The target is the DNA-binding transcriptional activator DecR, from Bacteroidota.

Target sequence: MTEDLDKKILNLLQKNAKLTIKELAETLEMSTTPVFERIKRLEREGVIKGYVAIIDQEKVGRGQTVFVNIKMPVYTAENIALFEDQIREMPQVLECYHLAGPIDYQLKVVVENIKEYDRFLLEISKIRNVNIESSVIVLHDVKQQTAITL

Starting minibinder: SNKNGPGFMRLDEVYEHISDLDFHEIDEFAEFLKEHGYEFDPFEGIDIKEEDFKALLKEWRELRQ

A model of the two together, with the target as the first chain:
């Protein structure tokens, strides 16, 4: 039953992380001390990884999302480390997934426009031993949700 | 320090003063306390007199604007 309480807390915080201890305790029909201690435990254990603002990409001039599919023909530990280290340093890359299947990596890239995307592709082309298999341009967002309903 | 003495605030005593904060604000205030030499333990409390805690909390709230 403590697991069910954790799920309720996580659902509430994923919808509104500005809830105060008092507001959380009132919603959960609990005293404040056990609610506070439970949330700090979830943070310490890494279940809650942090608290961030969610922004509108278009309103900040970053309205173009592109998914980039990458093939690594020569699959060695050195090539993997070099690629992944370079990707970690690229601010336009919001997500990078190592995949099982016909492509090896998928990047989520956010840029202002196609011209900036073209310049970003030049940076990727400098990375040895990877091929850009395809670019999939997002026409518009249908659903974009951070909350994981528990 | 003596966790049962007048110079130590237990967690439930701390809550009497910060229940109106969210968890990001609590982390910011904890860092402010650390800068002033007080380590807040989120599971036990803090080695501080209540009057000093209240003064630091008031100072911190005024600085946040």
């Amino acid at each position: 039953m403590t697991e069910d309480l954790d799920k309720k807390i996580l659902n509430l915080l994923q919808k509104n992380a500005k809830l105060t201890i008092k507001e959380l305790a009132e919603t959960l029909e609990m005293s404040t001390t056990p609610v506070f201690e439970r949330i700090k435990r979830l943070e310490r254990e890494g279940v809650i990884k942090g608290y961030v603002a969610i922004i509108d990409q278009e309103k900040v001039g970053r309205g173009q999302t592109v998914f980039v599919n990458i093939k690594m023909p020569v699959y060695t530990a050195e090539n993997i480390a070099l690629f992944e280290d370079q990707i970690r340093e690229m601010p336009q890359v919001l997500e990078c997934y190592h995949l099982a299947g016909p492509i090896d990596y998928q990047l989520k890239v956010v840029v202002e426009n196609i011209k900036e995307y073209d310049r970003f592709l030049l940076e990727i082309s400098k990375i040895r031993n990877v091929n850009i298999e395809s670019s999939v341009i997002v026409l518009h967002d249908v659903k974009q949700q951070t909350a994981i309903t528990l | 320090s003596n966790k049962n003495g007048p110079g130590f605030m237990r967690l439930d005593e701390v809550y009497e003063h910060i229940s109106d904060l969210d968890f990001h604000e609590i982390d910011e205030f904890a860092e402010f306390l650390k800068e002033h030499g007080y380590e807040f333990d989120p599971f036990e409390g803090i080695d501080i007199k209540e009057e000093d805690f209240k003064a630091l909390l008031k100072e911190w709230r005024e600085l946040r604007q």

Every structure here is a prediction, and every binding outcome is inferred from those structures rather than measured.

## Variant 1: D20->K

The replacement reverses the charge of binder loop residue D20, whose contacts are unknown because the starting design has no reliable placement on the target. The calculation disfavors the change. The variant cannot be placed reliably either, so no contact explains the result. The starting design remains the incumbent, the best so far and the parent of the next variant.

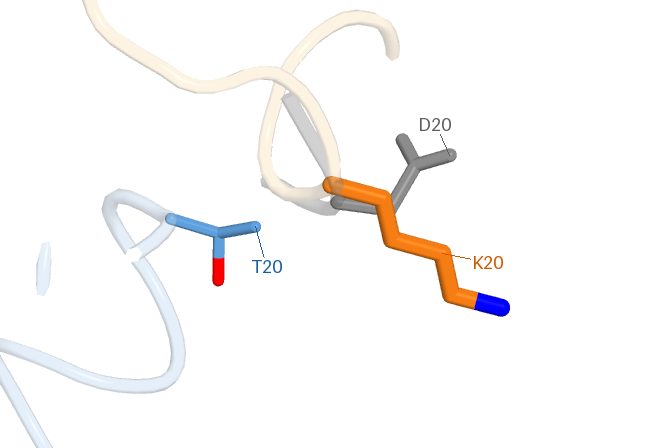
Binder D20->K near target T20, with the old side chain in gray, the new one in orange and the target in blue. These views use one predicted model apiece and draw its polar contacts as dashes; the description keeps to bonds found in a majority of the models.

## Variant 2: F43->Y

Binder F43, a loop residue with no established partners, gains a hydroxyl on its ring. By the model, this variant is less likely to bind, and it is dropped. Its docking is uncertain. A hydroxyl is costly to bury without a hydrogen-bond partner, but that explanation is only a conjecture here.

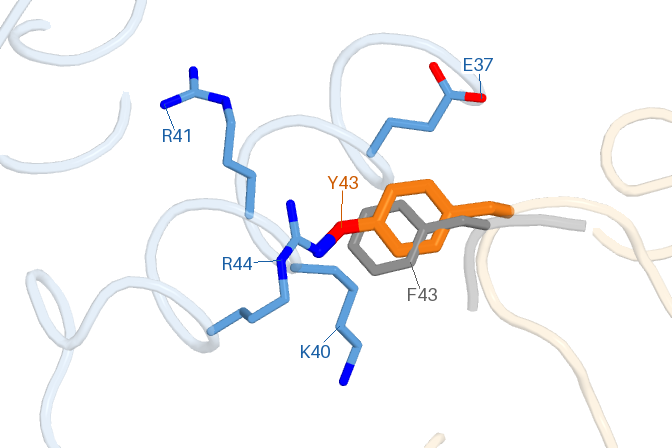
Binder F43->Y beside target E37, K40, R41 and R44.

## Variant 3: D12->K

In the binder's first helix, lysine replaces D12, which has no assignable contacts. Predicted binding is about the same, and the incumbent stays. The complex is still poorly defined, so this says little about which charge would suit the position in a docked binder.

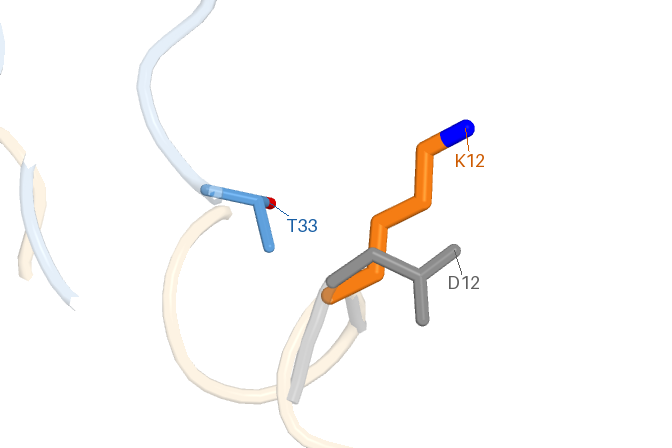
Binder D12->K beside target T33.

## Variant 4: F43->I

The aromatic ring of binder loop residue F43, its partners still unresolved, gives way to a smaller, branched side chain. The variant is inferior by the score and is set aside. No trustworthy contacts emerge. Since tyrosine also loses ground, the position may prefer a side chain that is both aromatic and wholly nonpolar.

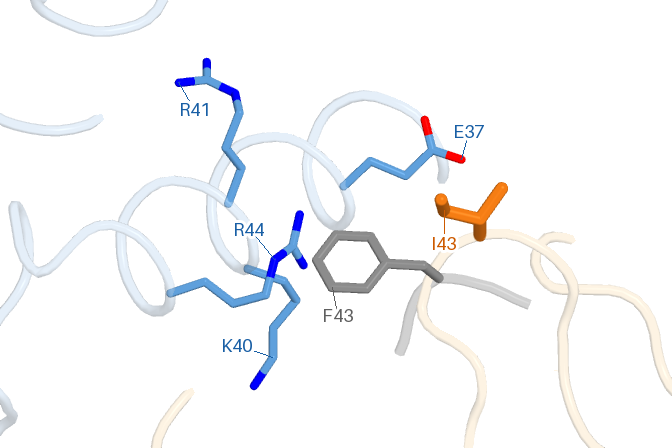
Binder F43->I with target E37, K40, R41 and R44.

## Variant 5: D22->P

Proline replaces binder loop residue D22, whose contacts cannot be read in the incumbent. This is predicted to diminish binding, so aspartate stays. The placement remains uncertain. Proline restricts the backbone and removes its amide hydrogen, either of which might work against the shape this loop needs.

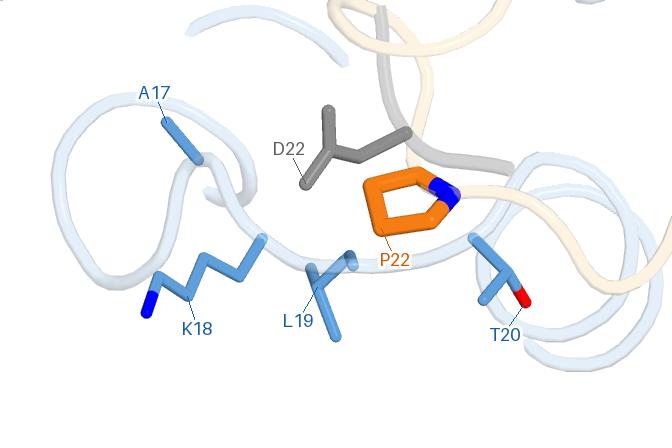
Binder D22->P alongside target A17, K18, L19 and T20.

## Variant 6: I18->S

Binder I18, in the first helix and without known target partners, becomes a small, polar serine. The variant is disfavored by the calculation and is not kept. It has no dependable docking to interpret. Losing a hydrophobic side chain could loosen the binder's own fold, though this is speculative.

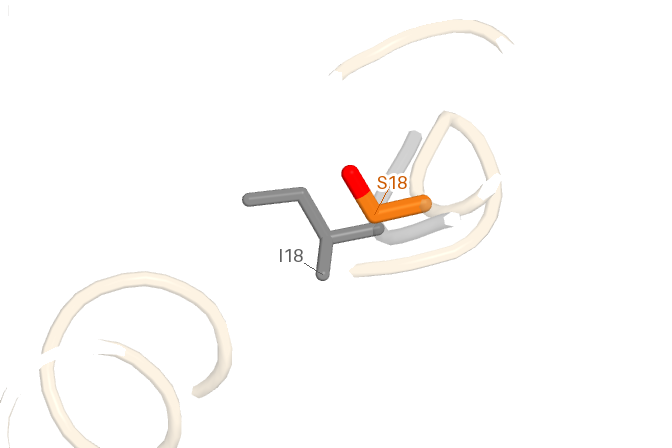
Binder I18->S, with no target residue near enough to be drawn.

## Variant 7: Y15->M

Flexible methionine replaces binder Y15, another first-helix residue whose contacts are undetermined. The modelled interface improves greatly, and this variant becomes the incumbent.

The binder now takes a defined position, with M15 resting against target I21, T32, T33 and F36. These residues offer a largely nonpolar surface, including the threonine methyl groups. An unbranched side chain can plausibly bend to fit it where a rigid ring with a polar tip cannot.

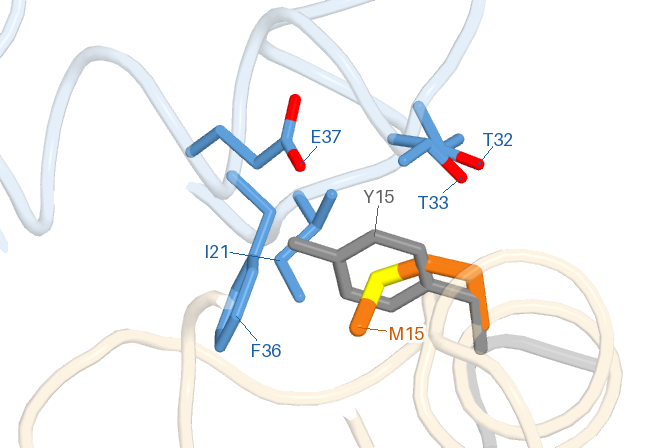
Binder Y15->M among target I21, T32, T33, F36 and E37.

## Variant 8: D22->N

With M15 carried forward, binder loop residue D22 lies against target K18. Asparagine keeps its approximate shape and removes its charge. The calculation has no real preference, and D22 is retained. N22 also touches K18, which suggests that charge attraction adds little to this contact.

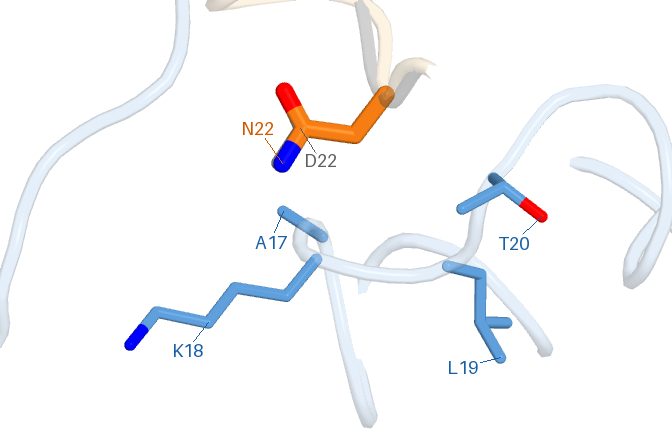
Binder D22->N alongside target A17, K18, L19 and T20.

## Variant 9: L21->T

Threonine replaces binder L21, a loop residue whose backbone forms a hydrogen bond with the backbone of target I21. The modelled interface deteriorates sharply, and leucine stays.

T21 only grazes target T20 and I21, and the hydrogen bond is gone. Nearby, binder F23 leaves target F36 and K40, gaining contacts with L13 and A17 and a backbone hydrogen bond with L19. Threonine branches next to the main chain and may reshape the loop, pulling its neighbor out of position. A residue that meets the target through its backbone can still depend on its side chain.

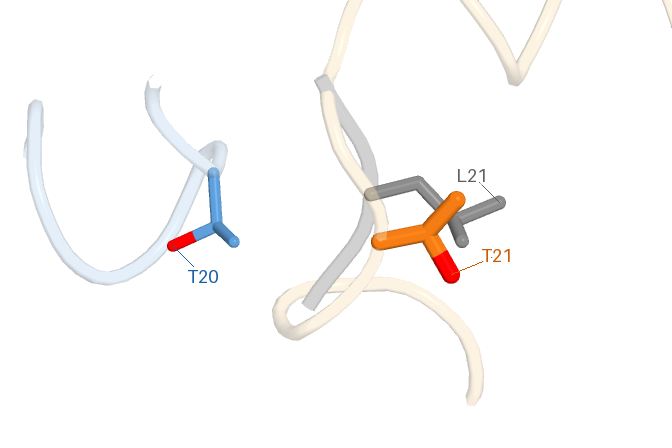
Binder L21->T next to target T20.

## Variant 10: F40->M

Binder loop residue F40, which leans on target F36, becomes methionine. The variant is about level by the score and is not adopted. M40 makes no consistent contact with the target, so the original contact between the rings probably contributes little.

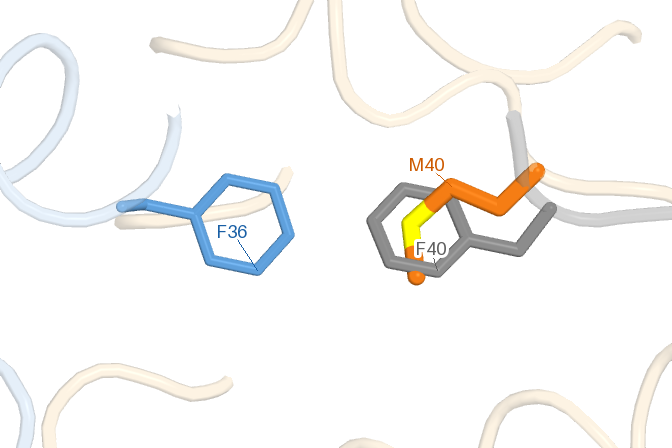
Binder F40->M near target F36.

## Variant 11: I26->Y

In the second helix, binder I26 touches target I21 and F36, and tyrosine puts a larger, aromatic group there. Predicted binding is essentially unchanged, leaving the incumbent in place. Y26 keeps the contact with F36 and reaches target K40 instead of I21. The gain and loss may roughly cancel.

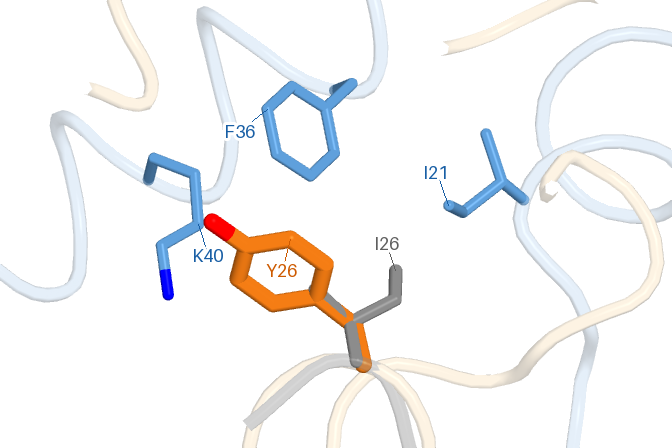
Binder I26->Y with target I21, F36 and K40.

## Variant 12: F23->I

Binder F23, in the second helix, sits among target I21, L24, F36, I39, K40 and Y51. Its replacement is the smaller but still hydrophobic isoleucine. The change is predicted to boost binding, and the new incumbent carries both M15 and I23.

I23 retains the contacts with F36, I39, K40 and Y51. Binder H24 now rests on target A17 and hydrogen-bonds to its backbone, and binder F43 gains target E37, while binder M15 loses target I21. The compact side chain may let the surrounding binder settle more comfortably, even though it touches less of the target itself.

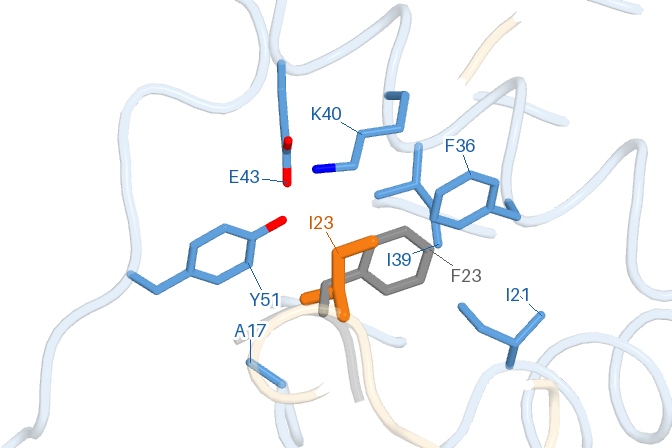
Binder F23->I among target A17, I21, F36, I39, K40, E43 and Y51.

## Variant 13: M15->F

Binder M15, now touching target T33 and F36 from the first helix, becomes phenylalanine. The model rates this variant less likely to bind, so methionine is kept.

F15 contacts target I21, T32 and F36, but its neighbors lose their partners. Binder L11 parts from target F36, binder D12 from target T33, and binder S19 loses its backbone hydrogen bond to target I21. A rigid ring may prop the helix away from the surface. Both phenylalanine and tyrosine trail methionine, which suggests that tyrosine's hydroxyl is not the whole problem.

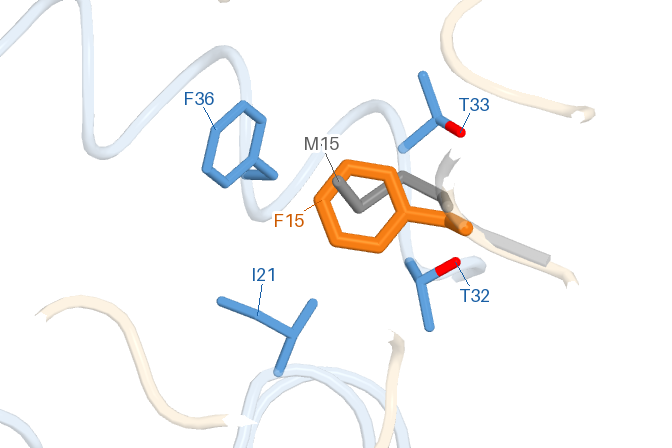
Binder M15->F with target I21, T32, T33 and F36.

## Variant 14: S19->D

Binder loop residue S19 touches target T32 and forms main-chain hydrogen bonds with target I21 and K22. With aspartate in its place, the modelled interface is neither clearly better nor worse, and serine stays. D19 keeps the T32 contact and the bond to K22, and also packs against K22, but loses the bond to I21. Bringing an acid near that lysine may offset the loss.

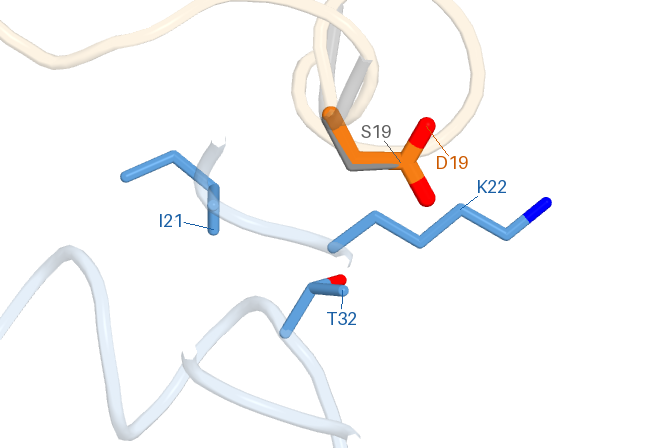
Binder S19->D beside target I21, K22 and T32.

## Variant 15: D22->E

Glutamate lengthens the acidic side chain of binder D22, which meets target K18 from the loop. The calculation rates the two designs about equally, and the incumbent stands.

E22 touches target K18 and T20. Binder I23 gains target L13 but loses F36 and K40, and binder H24 loses its hydrogen bond to target A17. The contacts do not readily explain why so much rearrangement has so little net effect.

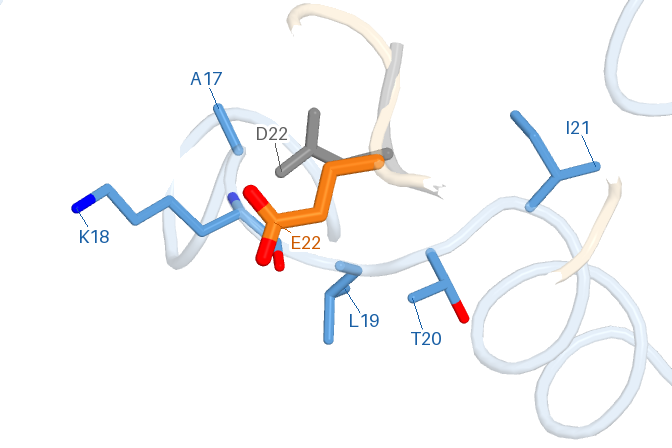
Binder D22->E alongside target A17, K18, L19, T20 and I21.

## Variant 16: L11->Y

Tyrosine replaces binder L11, which lies against target T33 and F36 from the first helix. The variant is far inferior by the score and is discarded.

Y11 keeps both partners and adds target E37. However, binder I23 loses target K40, and binder F43 loses target K40 and R41. The larger side chain probably acts as a wedge, gaining a local contact at the cost of packing farther along the target helix.

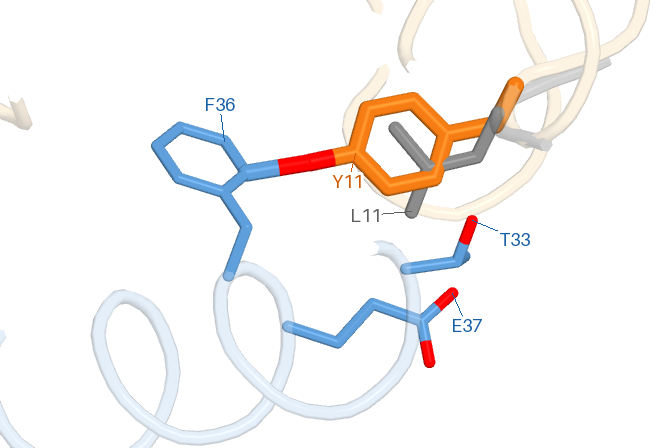
Binder L11->Y with target T33, F36 and E37.

## Variant 17: S19->A

Alanine removes the hydroxyl of binder S19, the loop residue that touches target T32 and bonds to the backbone of target I21 and K22. By the model, binding is about as likely as before, and the replacement is not carried forward. A19 preserves all these interactions, so the hydroxyl appears dispensable.

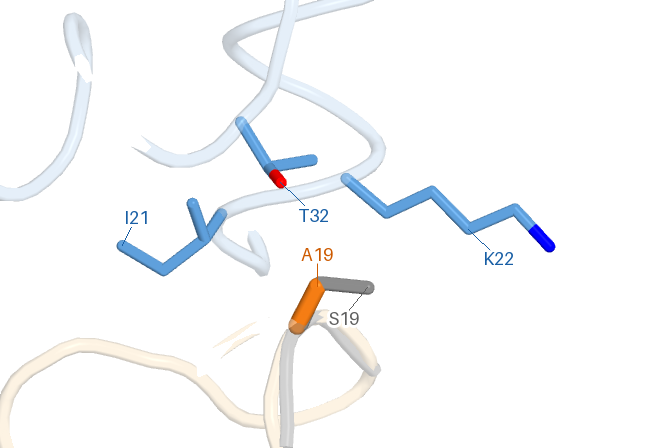
Binder S19->A beside target I21, K22 and T32.

## The final incumbent

The best design is variant 12, which carries Y15->M and F23->I. It is far superior to the starting design by the score, and its interface is predicted with confidence.

Final sequence: SNKNGPGFMRLDEVMEHISDLDIHEIDEFAEFLKEHGYEFDPFEGIDIKEEDFKALLKEWRELRQ

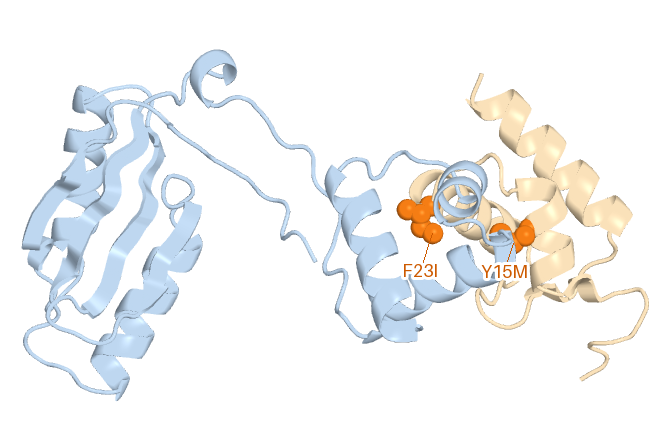
The whole final complex, with the target in pale blue, the binder in pale orange and the side chains from Y15->M and F23->I as orange spheres.

## What the predictions favor

The predictions favor a binder that covers target F36 and its neighbors with hydrophobic side chains of moderate size. Binder L11 and M15 meet target T33 and F36, while binder I23 reaches F36, I39, K40 and Y51. At each of these binder positions, the aliphatic residue outranks every aromatic one tried, and tyrosine at 11 or 15 is especially disfavored. Binder I26 and F40 also touch F36 but are more forgiving, accepting tyrosine and methionine respectively.

A ring does appear to suit binder position 43, where phenylalanine lies against target E37, K40, R41 and R44, probably along the nonpolar stems of their side chains. Tyrosine and isoleucine are disfavored there, although both comparisons come from designs with uncertain docking.

The favored polar contacts run largely through the backbone, with binder S19 bonding to target I21 and K22, and binder L21 to target I21. Binder position 19 tolerates alanine or aspartate, and position 22 tolerates asparagine or glutamate. Replacements likely to reshape this loop fare worse: threonine at 21 by a wide margin, and proline at 22 in a design without a reliable placement. Binder H24 adds a hydrogen bond to the backbone of target A17, and binder D27 forms a salt bridge with target K40 while sitting near the like-charged E43, but no variant tests either binder residue directly.

Overall, the calculation favors leucine at 11 and 21, methionine at 15, isoleucine at 23 and phenylalanine at 43, and it disfavors added bulk at 11 or 15 that wins a nearby contact while disturbing the rest of the interface.